The target is a bacterial phospholipid-binding protein of the PBP family.

Target sequence: MESMRTGRWPVGLTAALSLCCGIASAQESKEGGTAMSLRLSSPAFADQRLIPKRYTCDGQEFSPPLAWSGRPQGTQSFALIVDDPDAPDPKAPKTTWVHWVLYNLPNTVSGLPEGMASPPPGARQGLNDWKRADYGGPCPPVGQHRYFHKLYALDTVLPDLRTPTKAQLEQAMRGHILAEARLIGLYQRSP

Starting minibinder sequence: MSKLTEKKIETARLMYESVMERFGQNKEVQKKFDYYMEKFEKTGDHNYYFLARYLLYEYISEQ

Predicted complex (target, then binder):
């Protein structure tokens, strides 16, 4: 279980990472895919596992709790984008549906609470595909969808973009991404 | 009406507006969406909420 290693290791063992992680692998992680030092997890679900109904249209639709660690040196802020590339049908996808957009999460923050009422000081929300500046939960009409929680460690604090779309945030992040981490939650509605 | 029901009404209507803006206006979809939402608002039956949302996803699939 990928997230168990990120979220469940004793804090002291993380400090000894230079021997276990292999010195060479961490220095090139602009692309994200294997950013071995930056990790994103949830205490509510593991990577590649089902998202509890509590965080979906079949429950209260609270935002999920998230935790991260292993930020690169030089990180000044984080951004989070949650989206579903499998909409409306994973067998015939037509669009990526954006569920949550946050940016300028302070470099002192290493997680978000369940049911976030307001973002941490300095952080702002952007527009999801309902045109709201909040979290929208999984509600796939057919099949099992993948919900990508993508965390970006940035070398800067972005200017006030107000309530940017995903595309506007991605444009502003260009050239500033030190690392990317992903947490994939799965959800399928019962027929 | 419960807070969850009110939230679902708002979510569906905002989704409708976003889908129509992004994928184009369609009078047939509008009529069906309005029917499902009227039933949802009158009865509180969440099956109509999901039918309204499924209608919008079906419309996306056809584009």
């Amino acid at each position: 279980m990928e997230s168990m290693r990120t979220g469940r290791w004793p804090v002291g063992l993380t400090a000894a990472l230079s021997l276990c992680c292999g010195i060479a692998s961490a220095q090139e992680s602009k692309e994200g895919g294997t950013a071995m030092s930056l990790r994103l997890s949830s205490p509510a679900f593991a990577d590649q596992r089902l998202i509890p109904k509590r965080y979906t249209c079949d429950g209260q639709e609270f935002s999920p709790p998230l935790a991260w660690s292993g930020r690169p040196q030089g990180t000044q802020s984080f951004a989070l984008i949650v989206d579903d590339p499998d909409a409306p049908d994973p067998k015939a996808p037509k669009t990526t549906w954006v569920h949550w957009v946050l940016y300028n999460l302070p470099n002192t923050v290493s997680g978000l609470p369940e049911g976030m009422a307001s973002p941490p000081p300095g952080a702002r929300q952007g527009l999801n595909d309902w045109k709201r500046a909040d979290y929208g939960g999984p509600c796939p009409p057919v099949g099992q969808h993948r919900y990508f929680h993508k965390l970006y460690a940035l070398d800067t604090v972005l200017p006030d973009l107000r309530t940017p779309t995903k595309a506007q945030l991605e444009q502003a992040m260009r050239g500033h991404i030190l690392a990317e981490a992903r947490l994939i939650g799965l959800y399928q509605r019962s027929p | 009406m419960s807070k969850l029901t009110e939230k679902k009404i708002e979510t569906a209507r905002l989704m409708y507006e976003s889908v129509m803006e992004r994928f184009g206006q369609n009078k047939e979809v509008q009529k069906k969406f309005d029917y499902y939402m009227e039933k949802f608002e009158k009865t509180g039956d969440h099956n109509y909420y999901f039918l309204a949302r499924y209608l919008l996803y079906e419309y996306i699939s056809e584009q």

All structures and outcomes here are computed, not measured by experiment.

Ser18, in the binder's helix 1, hydrogen-bonds to the backbone of target Asp129. Is S18T likely to strengthen binding?

Result: Yes, binding is predicted to improve, and this mutant becomes the current lead. Thr18 keeps the hydrogen bond and also packs against target Trp97 and Asp129. Its extra methyl group probably supplies nonpolar contact that serine cannot.

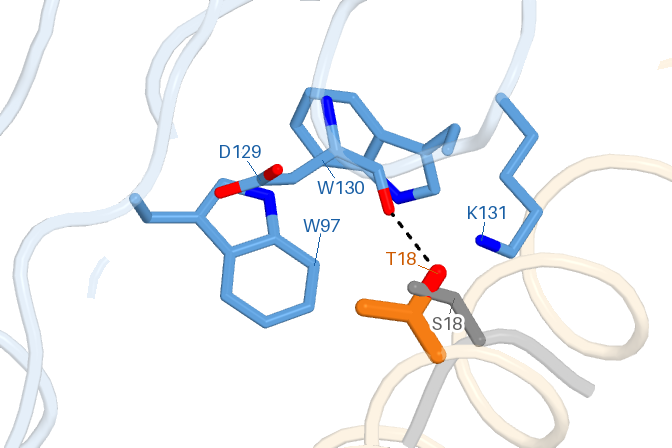
S18T beside target Trp97, Asp129, Trp130 and Lys131, with the old side chain gray, the new one orange and target residues blue. Each close-up shows one of several predicted models, with close polar atoms joined by dashes; some don't hold up in repeat predictions, and the text doesn't count them.

Binder Thr11, in helix 1, rests against target Trp130 and hydrogen-bonds to Arg132. Would the T11Q mutant outcompete the current lead?

Result: No, it is predicted to lose. Gln11 only grazes target Glu61 and Trp130. The longer, flexible polar side chain seems to give up both of threonine's interactions for little in return.

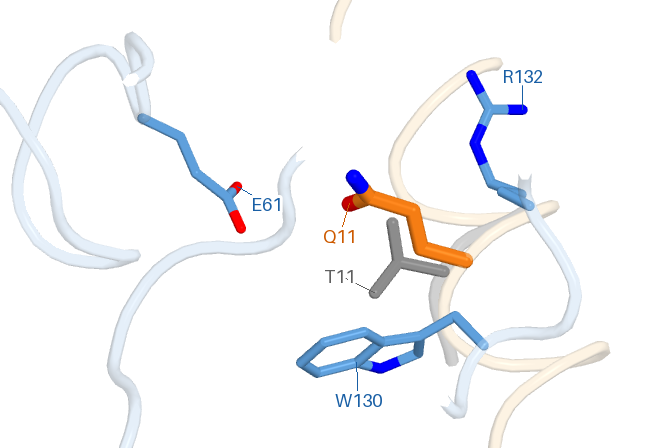
T11Q with target Glu61, Trp130 and Arg132.

Binder Arg53, in helix 3, lies against target Cys139. What is the binding consequence of R53K?

Result: Greatly reduced predicted binding. Lys53 sits near the like charge of target Arg189. Binder Phe50 also loses contact with target Cys57 and Cys139, and binder Tyr57 with target Pro88. Although the mutation conserves charge, it may move that charge to where repulsion unsettles helix 3.

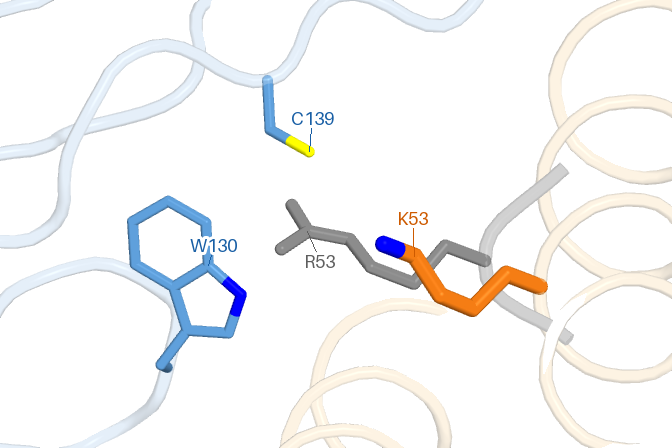
R53K with target Trp130 and Cys139.

Binder Met15, in helix 1, nestles against target Trp97 and Trp130. Does M15F improve recognition of the target?

Result: No, predicted recognition worsens sharply. Phe15 still touches both tryptophans, and binder Tyr57 gains a hydrogen bond to the backbone of target Cys139. However, binder Thr11, Val19 and Arg22 lose contacts with target Trp130, Trp97 and Thr96, respectively. A rigid ring probably displaces its neighbors where flexible methionine fits among them.

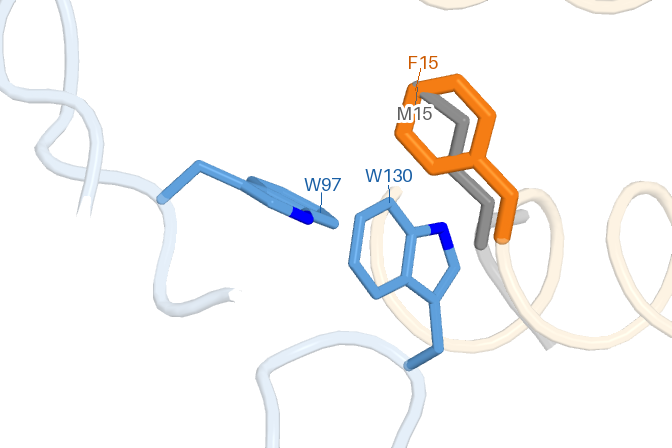
M15F with target Trp97 and Trp130.

Binder Arg22, in helix 1, forms a salt bridge with target Asp129 and hydrogen-bonds to Thr95 and the Thr96 backbone. What does R22D do to the strength of the complex?

Result: It is predicted to weaken it greatly. Asp22 loses these interactions and merely brushes target Lys131. Binder Glu21 loses its salt bridge to that lysine, and new contacts from binder Lys8 and Thr18 do not compensate. A short, acidic side chain probably lacks both the reach and the charge for this site.

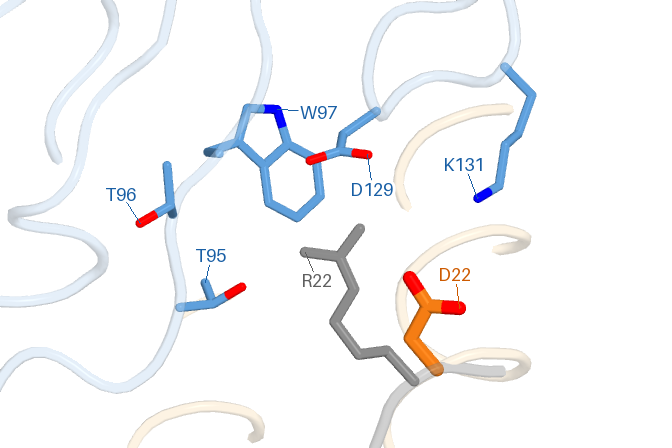
R22D with target Thr95, Thr96, Trp97, Asp129 and Lys131.

Glutamine is an uncharged polar replacement for the same arginine, which engages target Thr95, Thr96 and Asp129. Which direction does binding move with R22Q?

Result: Steeply downward, in the prediction. Gln22 makes only glancing contact with target Thr95 and Asp129. Since a neutral residue also fares badly, the loss of arginine's salt bridge and hydrogen bonds is the likely cause in both mutants.

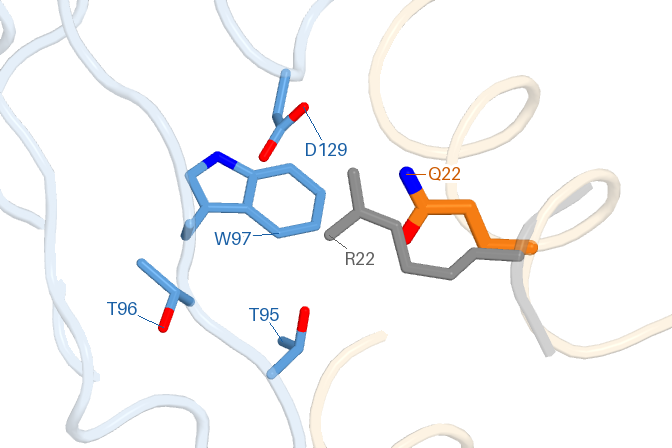
R22Q with target Thr95, Thr96, Trp97 and Asp129.

Binder Ser61, near the end of helix 3, hardly reaches target Pro88 and Lys94. Is S61N likely to strengthen binding?

Result: No, it is expected to weaken it. Asn61 makes fuller contact with target Pro88, so the contacts do not explain the decline.

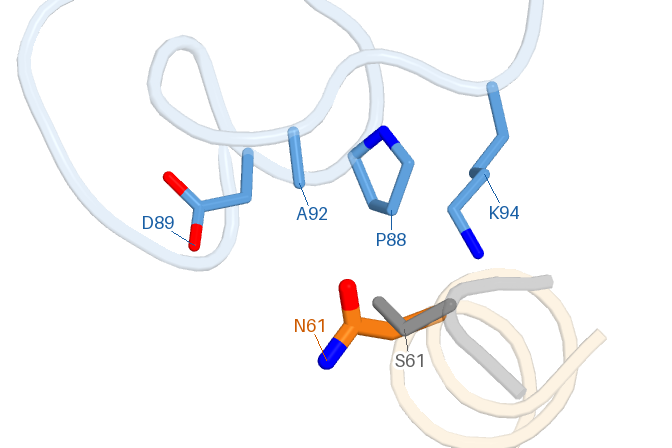
S61N with target Pro88, Asp89, Ala92 and Lys94.

In the current lead, Lys8 of helix 1 only skims target Cys57. Would the K8R mutant outcompete that design?

Result: Yes, it is predicted to, and K8R joins S18T in the current lead. Arg8 hydrogen-bonds to the backbone of target Cys57. Lysine makes this bond in some models, including the starting design, but arginine's reach and multiple donor groups may form it more reliably.

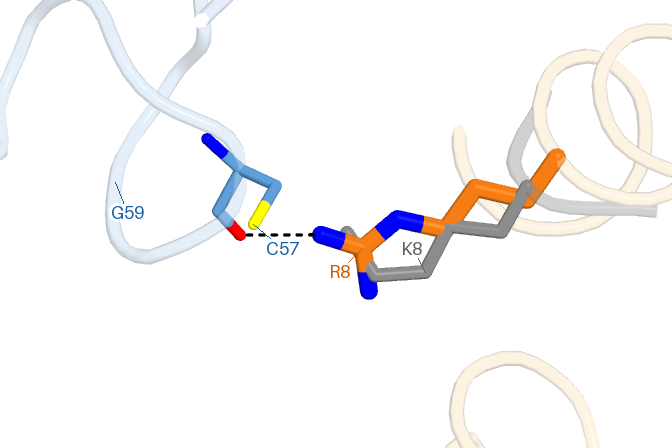
K8R with target Cys57 and Gly59.

Binder Leu14, in helix 1, packs against target Trp130 and Arg132. What does L14G mean for binding?

Result: Enhanced predicted binding, so the current lead now carries S18T, K8R and L14G. Gly14 has only faint contact with target Asp129, Trp130 and Lys131. Nearby, binder Lys7 gains a salt bridge with target Asp134, binder Glu17 meets target Lys131, and binder Glu10 trades its salt bridge with target Arg132 for packing. Binder Tyr54 loses contact with target Pro141. Glycine usually destabilizes helices, but removing bulk here may let helix 1 settle better against the target loop.

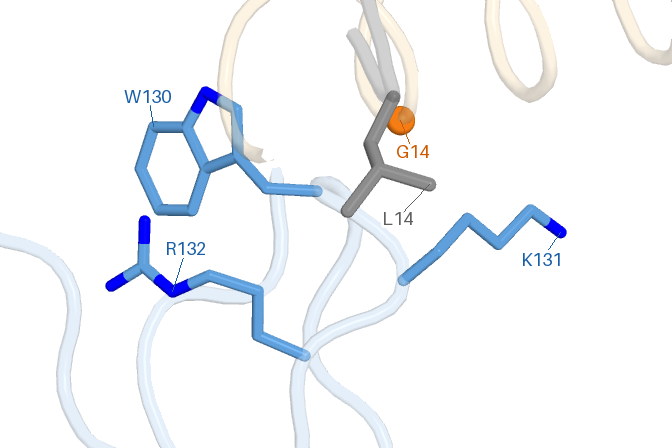
L14G with target Trp130, Lys131 and Arg132.

Binder Lys7, in helix 1, pairs with target Asp134 but also sits near the positive charge of target Arg132. Does K7I confer improved recognition?

Result: No; predicted recognition is essentially unaffected, and Lys7 stays. Ile7 just grazes target Arg132, while binder Tyr54 regains contact with target Pro141. Removing an attraction and a repulsion together may leave little net change.

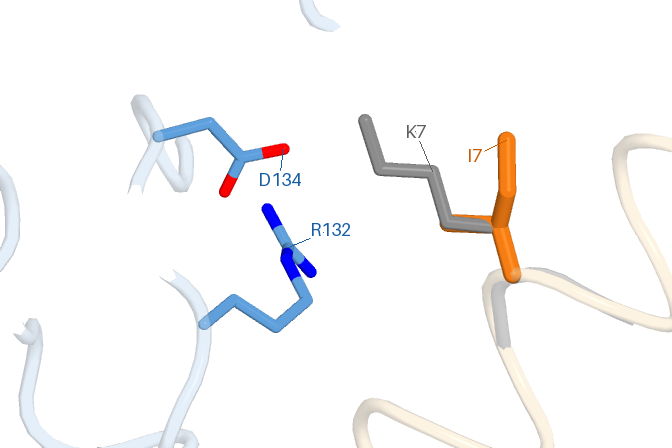
K7I with target Arg132 and Asp134.

Binder Phe23, in helix 1, leans on target Lys94 and Thr95. What does F23Y do to the strength of the complex?

Result: Nothing notable is predicted, and the current lead stands. Tyr23 hydrogen-bonds to the backbone of target Lys94 in place of the earlier packing, apparently an even exchange.

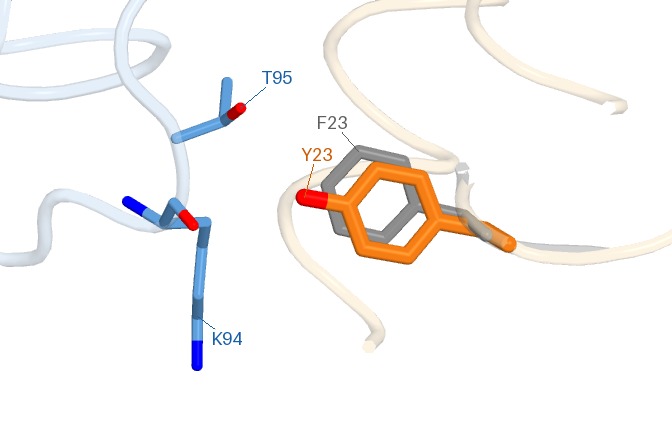
F23Y with target Lys94 and Thr95.

Binder Glu21, in helix 1, forms a salt bridge with target Lys131. Which way does binding move with E21K?

Result: Nowhere; computed binding stays about flat, and Glu21 is retained. Lys21 finds no stable partner, and binder Glu17 also loses contact with target Lys131. The salt bridge seems to contribute little, as is common for charge pairs that compete with water.

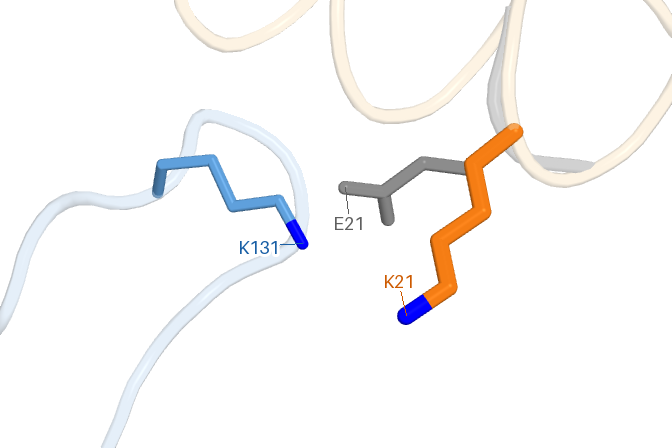
E21K with target Lys131.

Serine at binder position 23 would remove the ring that touches target Lys94 and Thr95. Is F23S likely to strengthen binding?

Result: No, it is predicted to be neutral and is not kept. Ser23 makes no lasting target contact, while binder Tyr54 gains packing with target Pro141 and a hydrogen bond to Arg189. Either the ring matters little or those gains offset its loss.

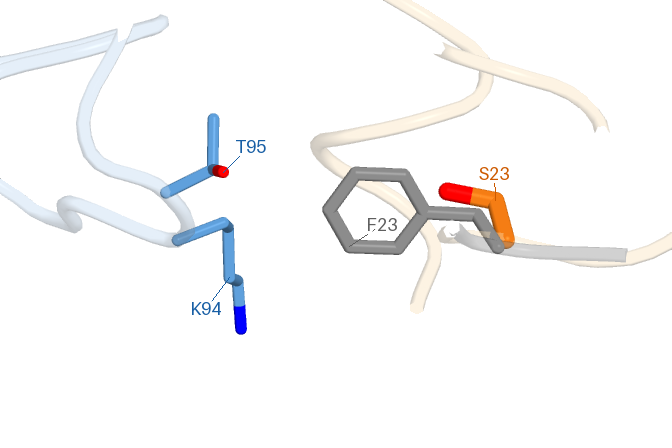
F23S with target Lys94 and Thr95.

Binder Thr18 touches target Trp97 and Asp129 and hydrogen-bonds to the latter's backbone. Would the T18L mutant outcompete the current lead?

Result: Plausibly not; they are evenly matched in the prediction, and Thr18 stays. Leu18 lacks the hydrogen bond but packs against target Trp97, Asp129 and Lys131. Added packing may compensate, and contact with Trp97 is something both threonine and leucine offer over serine.

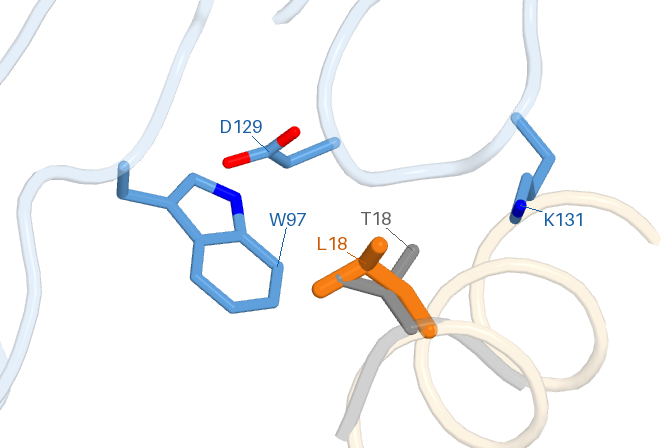
T18L with target Trp97, Asp129 and Lys131.

Binder Ser61 has only marginal contact with target Pro88 and Lys94. What is the binding consequence of S61A?

Result: Essentially unaltered predicted binding, so serine remains. Ala61 touches the same residues just as lightly, and binder Tyr54 picks up contacts with target Pro141 and Arg189. The serine hydroxyl appears dispensable.

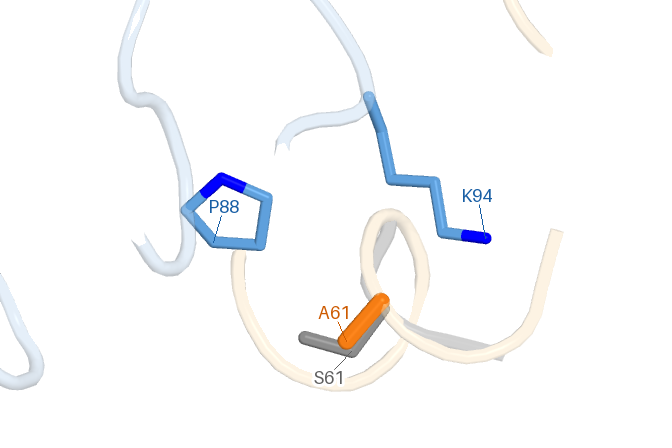
S61A with target Pro88 and Lys94.

Binder Gly14 scarcely meets target Asp129, Trp130 and Lys131. Does G14Y improve recognition of the target?

Result: No, predicted recognition worsens. Tyr14 presses against target Trp130 and Arg132, as leucine did. Binder Lys7 loses its salt bridge with target Asp134, and binder Arg53 loses contact with target Trp130. Both large residues trail glycine, suggesting that bulk here compromises the surrounding fit.

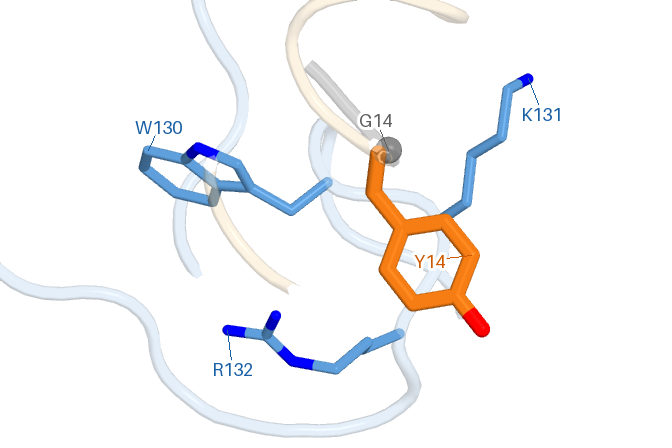
G14Y with target Trp130, Lys131 and Arg132.

Binder Thr11 still lies against target Trp130 and hydrogen-bonds to Arg132. What does T11F do to the strength of the complex?

Result: Little change is predicted, and Thr11 is kept. Phe11 gives up the hydrogen bond but packs against target Trp130, Arg132 and Gly136. Binder Glu10 switches from packing to a salt bridge with target Arg132, while binder Lys7 loses both its attraction to target Asp134 and its repulsion from Arg132. Unlike glutamine, phenylalanine maintains firm contact with Trp130 and Arg132, which may be why it is tolerated.

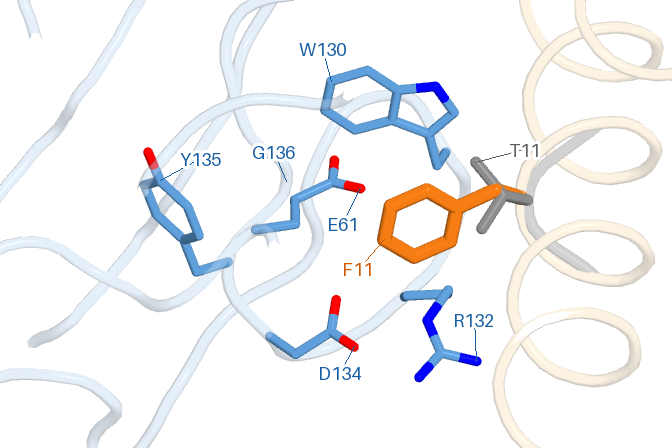
T11F with target Glu61, Trp130, Arg132, Asp134, Tyr135 and Gly136.

The best design overall carries K8R, L14G and S18T. It is predicted to bind far better than the starting design, and its interface is modelled with confidence.

Final sequence: MSKLTEKRIETARGMYETVMERFGQNKEVQKKFDYYMEKFEKTGDHNYYFLARYLLYEYISEQ

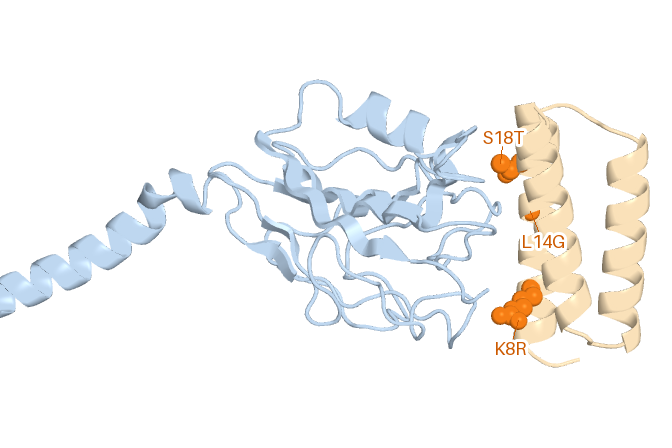
The final complex, with the target pale blue, the binder pale orange and side chains that differ from the start as orange spheres.

What does this target want from a binder?

The predictions favor a helix that fits closely against target Trp97 and the loop from Asp129 to Arg132. On the binder, that means flexible methionine at 15 against the two tryptophans, and arginine at 22 to engage target Thr95, Thr96 and Asp129. Threonine or leucine at 18 supplies packing against target Trp97, and threonine or phenylalanine at 11 holds target Trp130 and Arg132. Arginine at 8 reaches the backbone of target Cys57, while glycine at 14 appears to leave room for the loop. In helix 3, the predictions favor arginine at 53 against target Cys139, flanked by the aromatic contacts of binder Phe50 and Tyr57, which were not themselves mutated.

Binder positions 7, 21 and 23 tolerate the replacements tried, and 61 accepts serine or alanine. The predictions disfavor aspartate or glutamine at 22, lysine at 53 and phenylalanine at 15 most strongly, followed by bulk at 14, glutamine at 11 and asparagine at 61.